# An antibody Fv against a DUF4258 domain-containing protein

The starting design is an antibody Fv that sits across a proline-rich loop and neighbouring strands of its target, a DUF4258 domain-containing protein from Hyphomicrobiales. All structures and effects on binding described here come from computation, not experiment.

Target sequence: MRKPLHFTLHAEPVMSERQLQRAWIERPVYEPEWREADPSGPPKERRYRRLPECDGRIVRVICLETETAIRIITAFLDRKARMPQ

Starting design: VH: QVQLPESGPRLVKPSETLSLTCSVSGESINNDYYLWTWIRQHPGKGLEWIGNIDDEELTYYSPSLKTRLTISIDTSKNQFYLRLNSATAADTAVYYCARFIFYYSENGNDRFYFDVWGQGTTVTVSS VL: DIVMTQSPLSLPVTPGEPASISCRSSQSLQDSSGYNYLDWYLQKPGQSPQLLIYLGSNRGSGVPDRFSGSGSGTYFTLKISRVEAEDVGVYYCMQVLQYPRTFGQGTKVEIK

Computed backbone of the complex, before any changes:
């Protein structure tokens, strides 16, 4: 069973403003193509995935995983992201 | 306009606790895009990052001070604090509170910097 | 810890002339999106530090356009195209990629 996603109160209006569907956030979180530490500090991290449903663009999700849930801090289409070699 | 005045005793005796308060005015401290930060500067020396705390009380400390250091936040008073136990003369410095913003933008205009600094307060550790 | 090394540590300048300060990190400051997590701050005499440049090359709000930042990865440069008397002070680079946050040693810019 997948951990539930908890969107922060700040994150929900940002997601709506950026027109991000929930599925576009769930896939990078549960099936990331790569992960990267977030510069704001551990245990926060970035999860990235290319999504065919977004014309092959890459979604970056900043999140914090706990024992019981994954908190979604923010997400967006990252035009500059490239998968590391 | 956001301001970050530092306050607390300016003279601390060796072995006692150095305690400072940063009072945040002009904006709520309860925000998840900021890190509330302490930075110090020894006489005639450069800047040293001490540690920071977020609105959910997650802390990050400089490894050299970690065993003596506590940073805390009180969102109801709009303040955050520095406690440095077992003070020595080596802790004599100007102490700054500062607000670090970390903001993400899909247009590539991310922000990761200190945007507001307090005026600094000199703390002397001496008999 | 990421070690930040500035050069020069002391930089006497003549007003109207260009100036350049370099900053080298002990490891890359770049993320997978190409951002460089390197800021520049100026501390004028008797004042708190203030932001000049963030993420390697972006000018902070209200910062004059004579200031520019460049570089990538492990090597960064701050340039002042025409130094003015108000530009004296100590310039610091700072990495903001990881904890602990670390500053360079500072570069003291002063008028000859």
């Amino acid at each position: 069973m997948r951990k539930p996603l908890h969107f922060t109160l700040h994150a929900e209006p940002v997601m709506s403003e950026r027109q991000l569907q929930r599925a576009w956030i769930e896939r990078p979180v549960y099936e990331p193509e790569w992960r990267e530490a977030d510069p704001s500090g551990p245990p926060k991290e970035r999860r990235y995935r290319r999504l065919p449903e977004c014309d092959g663009r890459i979604v970056r999700v900043i999140c914090l995983e706990t024992e019981t849930a994954i908190r979604i801090i923010t997400a967006f289409l990252d035009r500059k992201a490239r998968m590391p070699q | 306009q956001v301001q970050l005045p530092e306050s607390g005793p300016r003279l601390v005796k060796p072995s006692e606790t150095l305690s400072l308060t940063c009072s945040v005015s002009g904006e709520s401290i309860n925000n998840d895009y900021y890190l509330w930060t302490w930075i110090r500067q020894h006489p005639g020396k450069g800047l040293e990052w001490i540690g920071n705390i977020d609105d959910e009380e997650l802390t990050y400390y400089s490894p050299s001070l970690k065993t003596r250091l506590t940073i805390s936040i009180d969102t109801s008073k709009n303040q955050f604090y520095l406690r440095l136990n077992s003070a020595t003369a080596a802790d004599t410095a100007v102490y700054y509170c500062a607000r670090f913003i970390f903001y993400y933008s899909e247009n590539g205009n991310d922000r990761f910097y200190f945007d507001v600094w307090g005026q600094g307060t000199t703390v002397t550790v001496s008999s | 810890d990421i070690v930040m090394t500035q050069s020069p540590l002391s930089l006497p300048v003549t007003p109207g002339e260009p100036a350049s300060i370099s900053c080298r990190s002990s490891q890359s400051l770049q993320d997978s999106s190409g951002y460089n997590y390197l800021d520049w701050y100026l501390q004028k005499p008797g004042q708190s530090p203030q932001l000049l440049i963030y993420l390697g090359s972006n000018r902070g709000s209200g910062v004059p356009d004579r200031f520019s930042g460049s570089g990538s990865g492990t090597y960064f440069t701050l340039k002042i195209s025409r130094v003015e008397a108000e530009d004296v002070g100590v310039y610091y680079c700072m990495q903001v990629l990881q904890y602990p946050r670390t500053f360079g040693q500072g570069t003291k810019v002063e008028i000859k």

Binder residues are marked HC (heavy chain) or LC (light chain) and numbered sequentially along each chain; unmarked residues belong to the target.

Both chains meet the target loop from Asp38 to Pro42. In CDR-H3, HC Tyr104 lies against Asp38, Ile62, Thr74 and Phe76, while CDR-L1 makes polar contacts around Glu36, Arg46 and Arg60. CDR-H1 reaches the helical residue His10, and HC Glu56 forms a salt bridge with Arg71. Each step is compared with its parent, the best design up to that point.

## The CDR-L1 serines

Step 1 is LC Ser33Gly. The serine hydrogen-bonds to Arg60 and Asp78 and rests against Lys80. The replacement leaves the Fv a far weaker predicted binder, and the parent stays. No reliable bound structure emerges, so the cause is uncertain, but glycine removes the bonding hydroxyl and may loosen the loop.

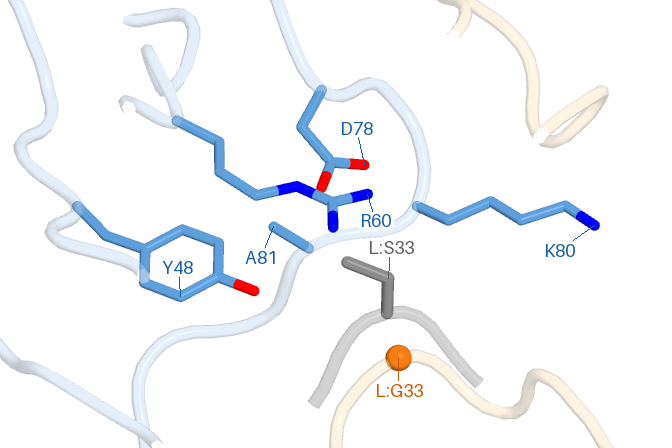
LC Ser33Gly near Arg60, Asp78 and Lys80, with the old side chain gray, the new one orange and target residues blue. Here and below, any dashes link polar atoms that lie close in one sampled model; the text counts only contacts that most of the models share.

Step 2, LC Ser32Thr, alters a serine that hydrogen-bonds to Trp34, Glu36 and Tyr48 and pairs backbone to backbone with Arg82. With threonine introduced, the predicted verdict is impairment, and the serine stays. Only contacts with Glu36 remain. The hydroxyl is still there, so the added methyl probably disturbs the geometry needed to reach several partners.

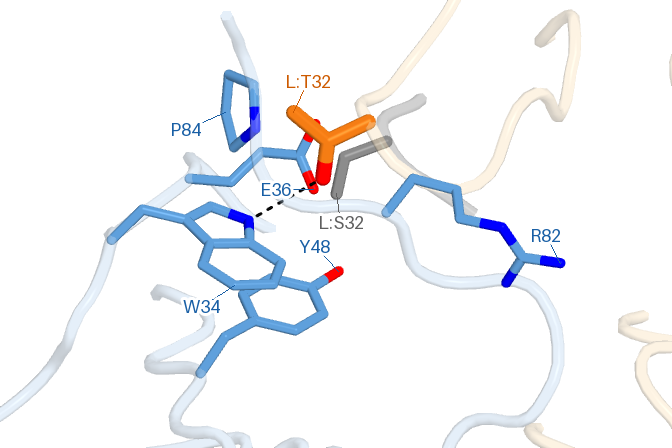
LC Ser32Thr beside Trp34, Glu36, Tyr48 and Arg82.

## The heavy chain along the target loop

Step 3 combines HC Phe102Tyr/Glu106Ser, whose original side chains lie against Ser40 and Phe76 respectively. The variant is predicted to perform on par with the parent and is not kept. The tyrosine adds a hydrogen bond to Lys44, and the serine touches Arg18 as well as Phe76. Either both replacements matter little or their effects cancel.

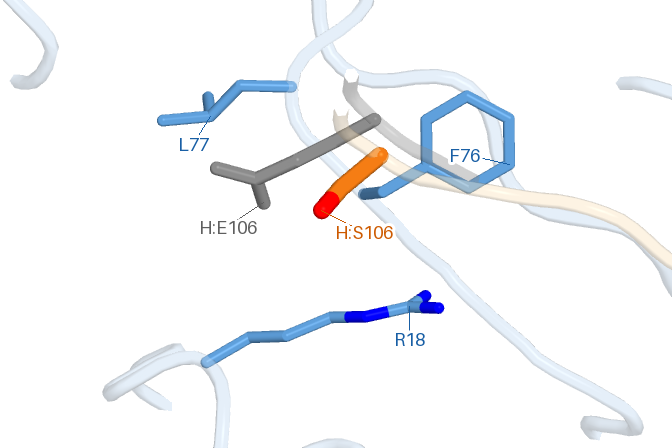
HC Glu106Ser near Arg18, Phe76 and Leu77.

Step 4 is HC Phe102Tyr/Phe112Trp, where the two phenylalanines contact Ser40 and Pro39 respectively. The pair makes a stronger predicted binder and becomes the parent. HC Tyr102 again bonds to Lys44, and HC Trp112 spans Pro39 and Ser40, although the HC Asp110 salt bridge to Arg60 and the LC Tyr99 contact with Pro42 disappear. The broader ring plausibly covers the loop better, but neither replacement is tested alone.

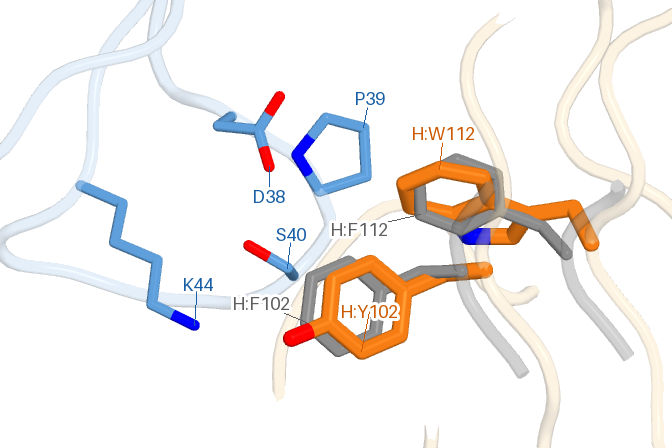
HC Phe102Tyr/Phe112Trp with Asp38, Pro39, Ser40 and Lys44.

Step 5, HC Tyr60His, changes a CDR-H2 ring that lies on Gly41 and Pro42 and hydrogen-bonds to both backbones. The computed verdict is essentially no change, so the tyrosine remains. Histidine preserves the packing and the Pro42 bond, and HC Leu58 gains contact with Pro43. A smaller ring seems sufficient here.

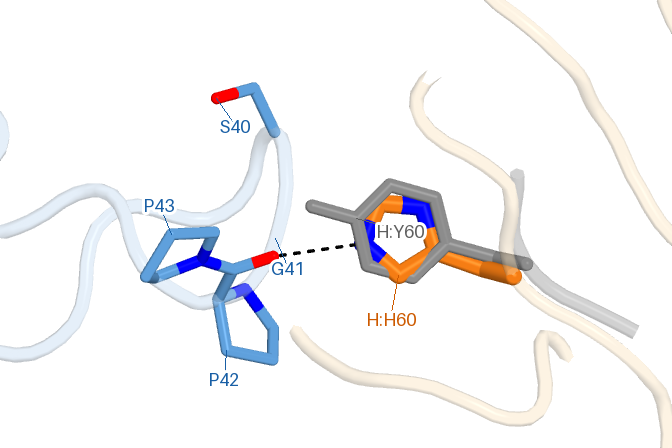
HC Tyr60His against Gly41, Pro42 and Pro43.

## Around CDR-L1 and CDR-H2

Step 6 joins HC Asn107Phe/LC Ser32Asn. The asparagine only grazes Arg79, whereas the serine bonds to Trp34, Glu36, Tyr48 and Arg82. The variant is expected to perform worse than the parent and is dropped. HC Phe107 settles against Arg79, but LC Asn32 bonds only to Glu36, and LC Ser33 loses its bond to Asp78. The thinner polar network is a likely cause, though the phenylalanine could contribute.

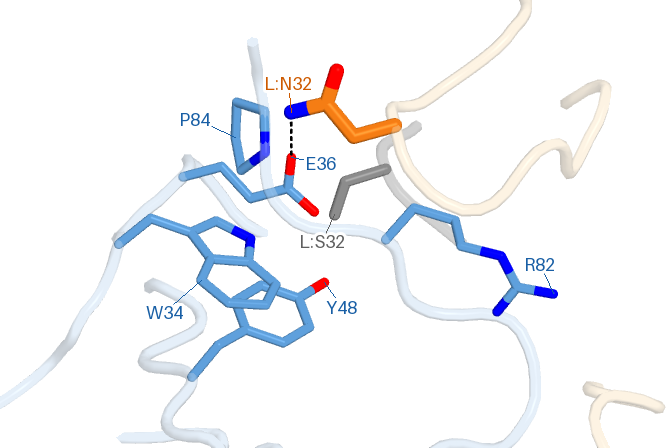
LC Ser32Asn among Trp34, Glu36, Tyr48 and Arg82.

Step 7 is LC Tyr35Asn, at a tyrosine that just brushes Arg60 and Lys80. It yields a stronger predicted binder and is carried forward. The asparagine has only marginal contact with Arg60, and HC Asp32 gains packing against His10 elsewhere. These contacts do not clearly explain the gain.

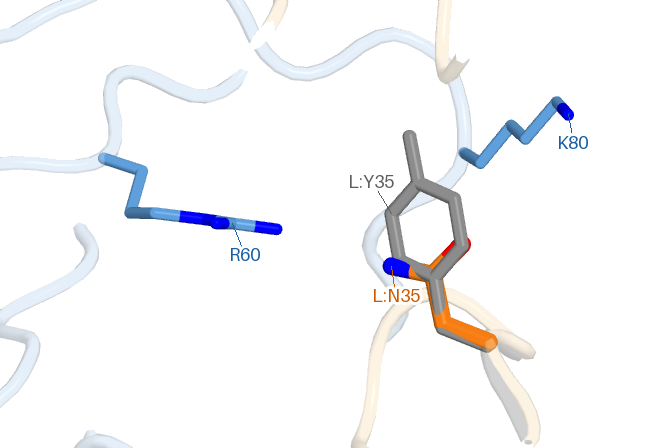
LC Tyr35Asn near Arg60 and Lys80.

Step 8 introduces HC Ser105Met/LC Ser33Phe. The first serine is at the fringe of Phe76, and the second contacts Arg60, Asp78 and Lys80. The predicted verdict is severe impairment, and the parent stands. The complex cannot be modelled with confidence. A bulky nonpolar ring seems ill suited to those charged residues, but the methionine's share is unknown.

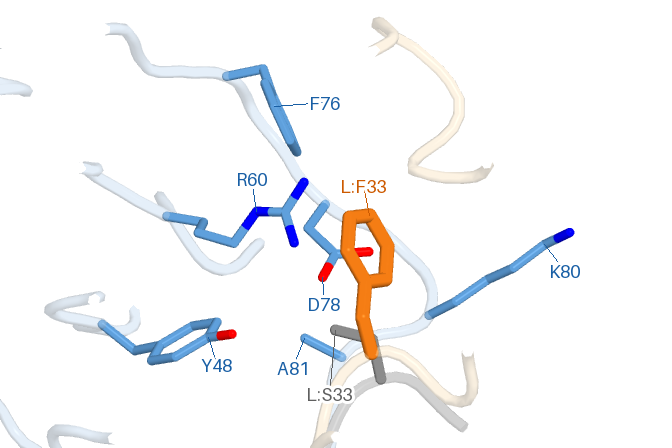
LC Ser33Phe near Arg60, Asp78 and Lys80.

Step 9, HC Tyr60Asn, returns to the ring that covers Gly41 and Pro42 and bonds to the Pro42 backbone. The variant is predicted to match the parent and is not adopted. Asparagine scarcely reaches Pro42, but LC Tyr99 now packs there and HC Leu58 meets Pro43. Neighbours may compensate, which would also fit the tolerance of histidine.

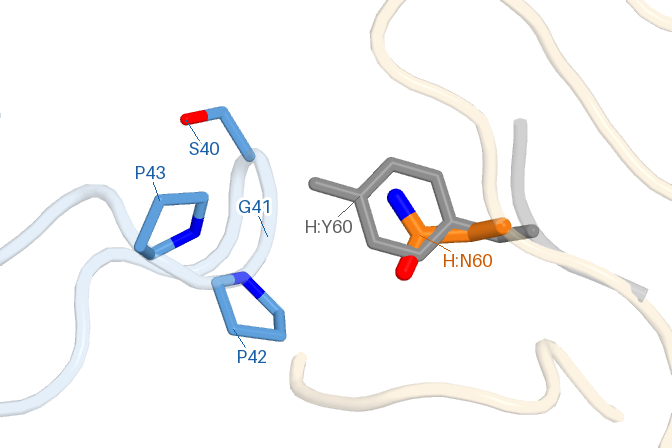
HC Tyr60Asn beside Gly41, Pro42 and Pro43.

Step 10 is LC Ser33Arg, again replacing the hydroxyl that bonds to Arg60 and Asp78. It leaves a much weaker predicted binder and is discarded. There is no trustworthy bound structure to inspect. Arginine could in principle pair with Asp78, but its length and positive charge probably sit badly near Arg60 and Lys80.

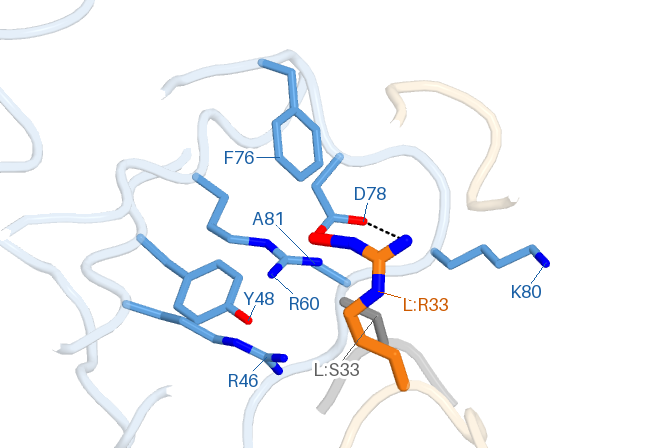
LC Ser33Arg with Arg46, Arg60, Asp78 and Lys80.

Step 11, LC Asp31His, changes an aspartate that forms a salt bridge with Arg46 while lying close to the like-charged Glu36. The computed verdict is a large impairment, so the aspartate stays. No dependable binding arrangement is found. Histidine may give up the salt bridge without supplying enough contact in return.

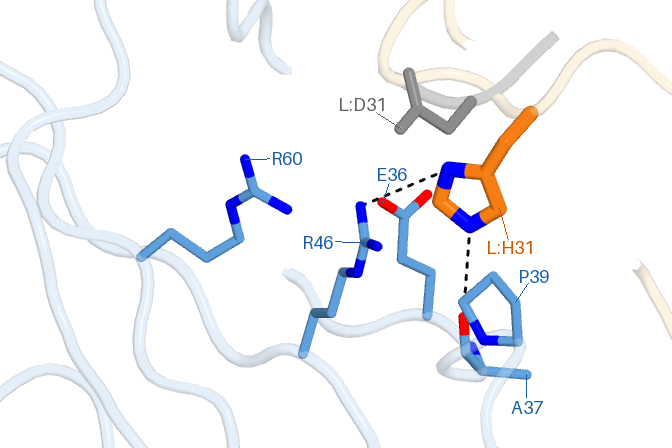
LC Asp31His near Glu36, Pro39 and Arg46.

Step 12 is HC Tyr102Phe/LC Ser33Asn. The tyrosine touches Ser40 and bonds to Lys44, and the serine bonds to Arg60 and Asp78. The variant is predicted to fall short of the parent and is set aside. The Lys44 bond goes, LC Asn33 trades the serine's bonds for one to Tyr48, and LC Ser32 loses its backbone bonds to Glu36 and Arg82. Either replacement could be responsible, though the result fits a need for serine at LC position 33.

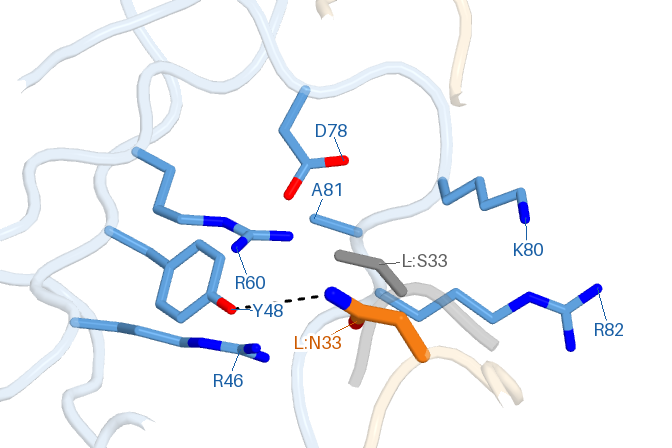
LC Ser33Asn among Tyr48, Arg60, Asp78 and Lys80.

## The His10 edge and the light chain

Step 13 pairs HC Asp32Ser/LC Leu97Ile. The aspartate bonds to and rests on His10, while the leucine only skims Pro39. The result is an equally good predicted binder, and the parent is retained. The serine makes no lasting target contact, and the isoleucine remains marginal. This suggests that the aspartate's hold on His10 contributes little.

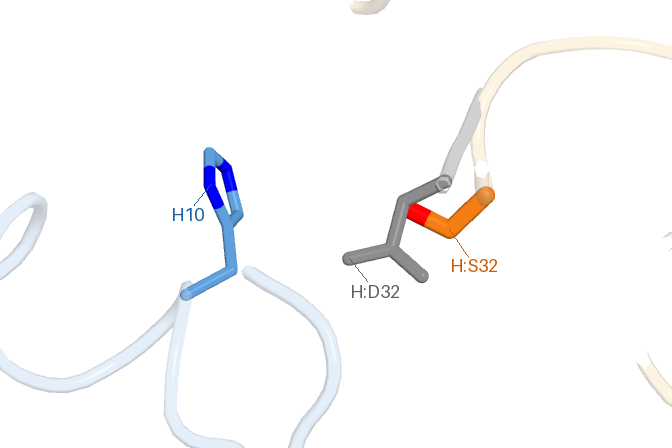
HC Asp32Ser beside His10.

Step 14, LC Ser32Ile, replaces the serine bonded to Trp34, Glu36, Tyr48 and Arg82. The expected verdict is impairment, and the serine is kept. Isoleucine retains the backbone bond to Arg82 and packs against Trp34, Glu36, Tyr48, Ala81 and Pro84. That packing apparently cannot substitute for a small, well-placed hydroxyl.

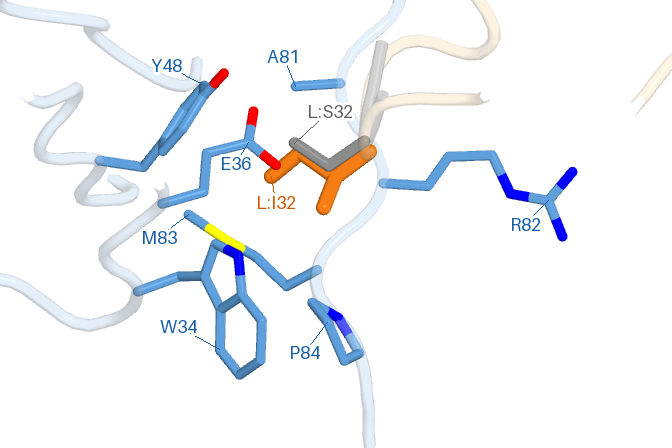
LC Ser32Ile among Trp34, Glu36, Tyr48, Ala81 and Pro84.

Step 15 is LC Tyr37Ala, at a ring that lies on Pro39 and hydrogen-bonds to Arg46. The variant is predicted to perform far worse than the parent and is rejected. Alanine has no stable contact with the target, and other contacts shift, with HC Tyr104 leaving Thr74 and HC Trp112 leaving Ser40. The tyrosine probably helps seat the target loop for both chains.

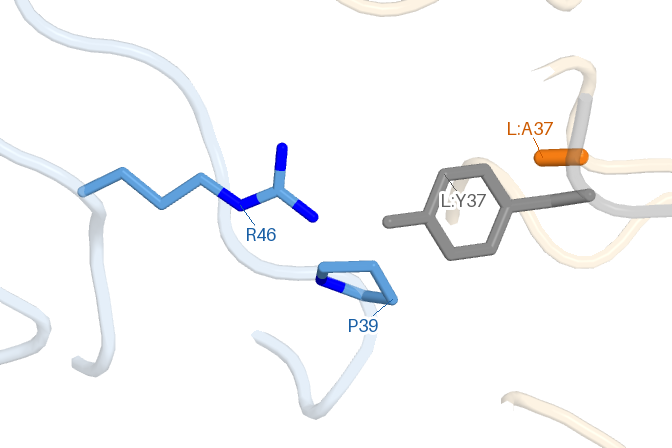
LC Tyr37Ala near Pro39 and Arg46.

## CDR-H3 and the surroundings of Pro39

Step 16, HC Tyr103Ser, changes a residue with no persistent target contact. It gives a stronger predicted binder and becomes the parent. The serine makes no steady contact either, and HC Asp32 stops packing against His10. The contacts offer no explanation, although an effect on CDR-H3 shape is possible.

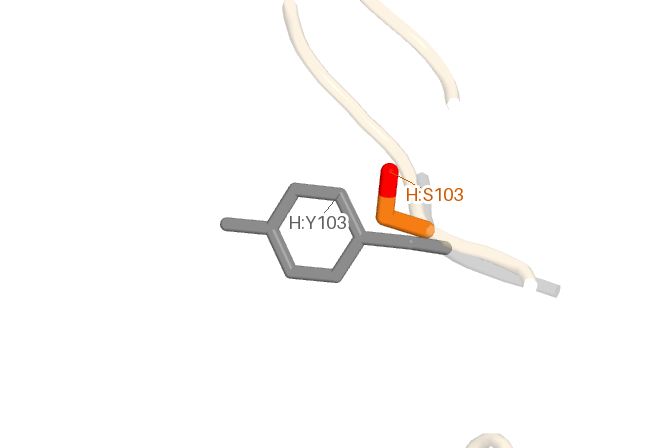
HC Tyr103Ser, with no target residue close enough to be drawn.

Step 17 combines HC Trp112Tyr/LC Arg101Leu. The tryptophan covers Pro39 and Ser40, and the arginine bonds to the Pro39 backbone. The predicted verdict is heavy impairment, and the parent stays. HC Tyr112 keeps Pro39 and bonds to Asp38 but loses Ser40, while LC Leu101 makes no steady contact. HC Asp110 regains its salt bridge to Arg60. A poorer grip on the loop is the likely cause, with neither replacement singled out.

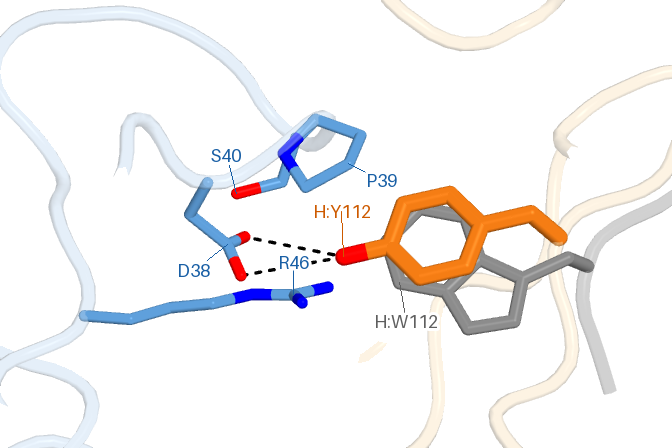
HC Trp112Tyr with Asp38, Pro39, Ser40 and Arg46.

Step 18 is HC Leu35Trp/LC Asp31Tyr. The leucine hardly reaches Ser40, and the aspartate pairs with Arg46 close to Glu36. The variant is predicted to outperform the parent and is kept. HC Trp35 packs against Ser40, while LC Tyr31 lies along Glu36, Ala37, Pro39 and Arg46 and bonds to the Ala37 backbone. HC Tyr102 loses its contacts with Ser40 and Lys44, and LC Ser32 its bond to Trp34. Wider aromatic coverage may outweigh the lost salt bridge, as the smaller histidine perhaps could not, but the two replacements cannot be credited separately.

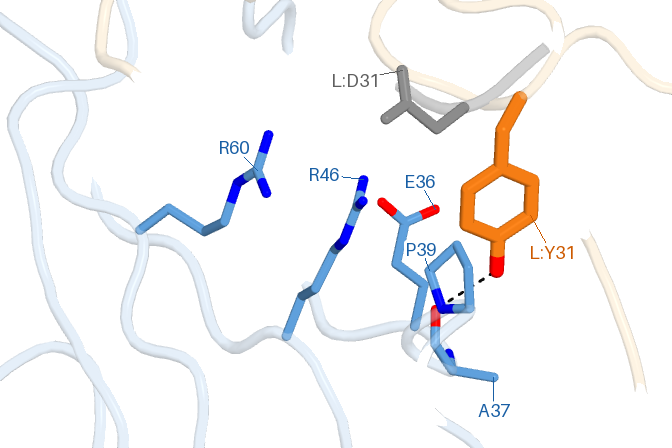
LC Asp31Tyr alongside Glu36, Ala37, Pro39 and Arg46.

## The resulting interface

The design from step 18 is the best overall. It carries HC Leu35Trp/Phe102Tyr/Tyr103Ser/Phe112Trp and LC Asp31Tyr/Tyr35Asn. Its interface is modelled with confidence, and its predicted binding is far better than that of the starting design.

Final design: VH: QVQLPESGPRLVKPSETLSLTCSVSGESINNDYYWWTWIRQHPGKGLEWIGNIDDEELTYYSPSLKTRLTISIDTSKNQFYLRLNSATAADTAVYYCARFIYSYSENGNDRWYFDVWGQGTTVTVSS VL: DIVMTQSPLSLPVTPGEPASISCRSSQSLQYSSGNNYLDWYLQKPGQSPQLLIYLGSNRGSGVPDRFSGSGSGTYFTLKISRVEAEDVGVYYCMQVLQYPRTFGQGTKVEIK

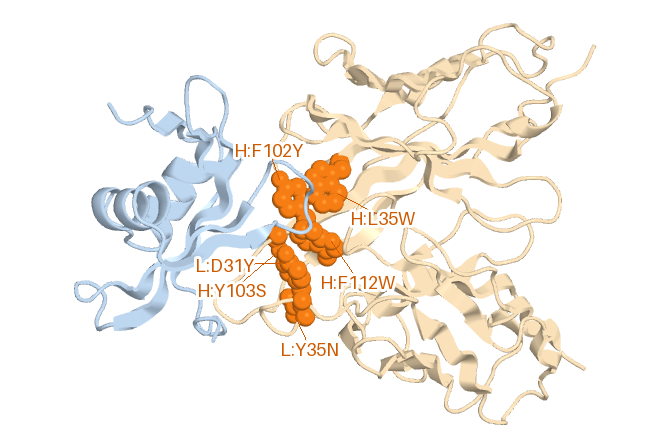
The whole final complex, with the target pale blue, the binder pale orange and side chains that differ from the start as orange spheres.

## What the target wants from a binder

The predictions favor aromatic side chains around Pro39 and Ser40, backed by hydrogen bonds. LC Tyr37 has the clearest individual support. LC Tyr31, HC Trp35 and HC Trp112 extend the coverage, though each arrives in a pair, and LC Arg101 bonds to the loop backbone. HC Tyr104 on the strands and HC Glu56 at Arg71 are present at both start and finish but are never varied.

Serine is favored at LC positions 32 and 33, where every variant tried is predicted to bind less well, even though the final model shows fewer contacts there. Small polar residues are preferred to tyrosine at LC position 35 and HC position 103, for unclear reasons, while HC positions 32 and 60 appear tolerant. The predictions argue against bulk or glycine in place of LC Ser33, histidine at LC position 31, removing the LC Tyr37 ring, and giving up HC Trp112 and LC Arg101 together.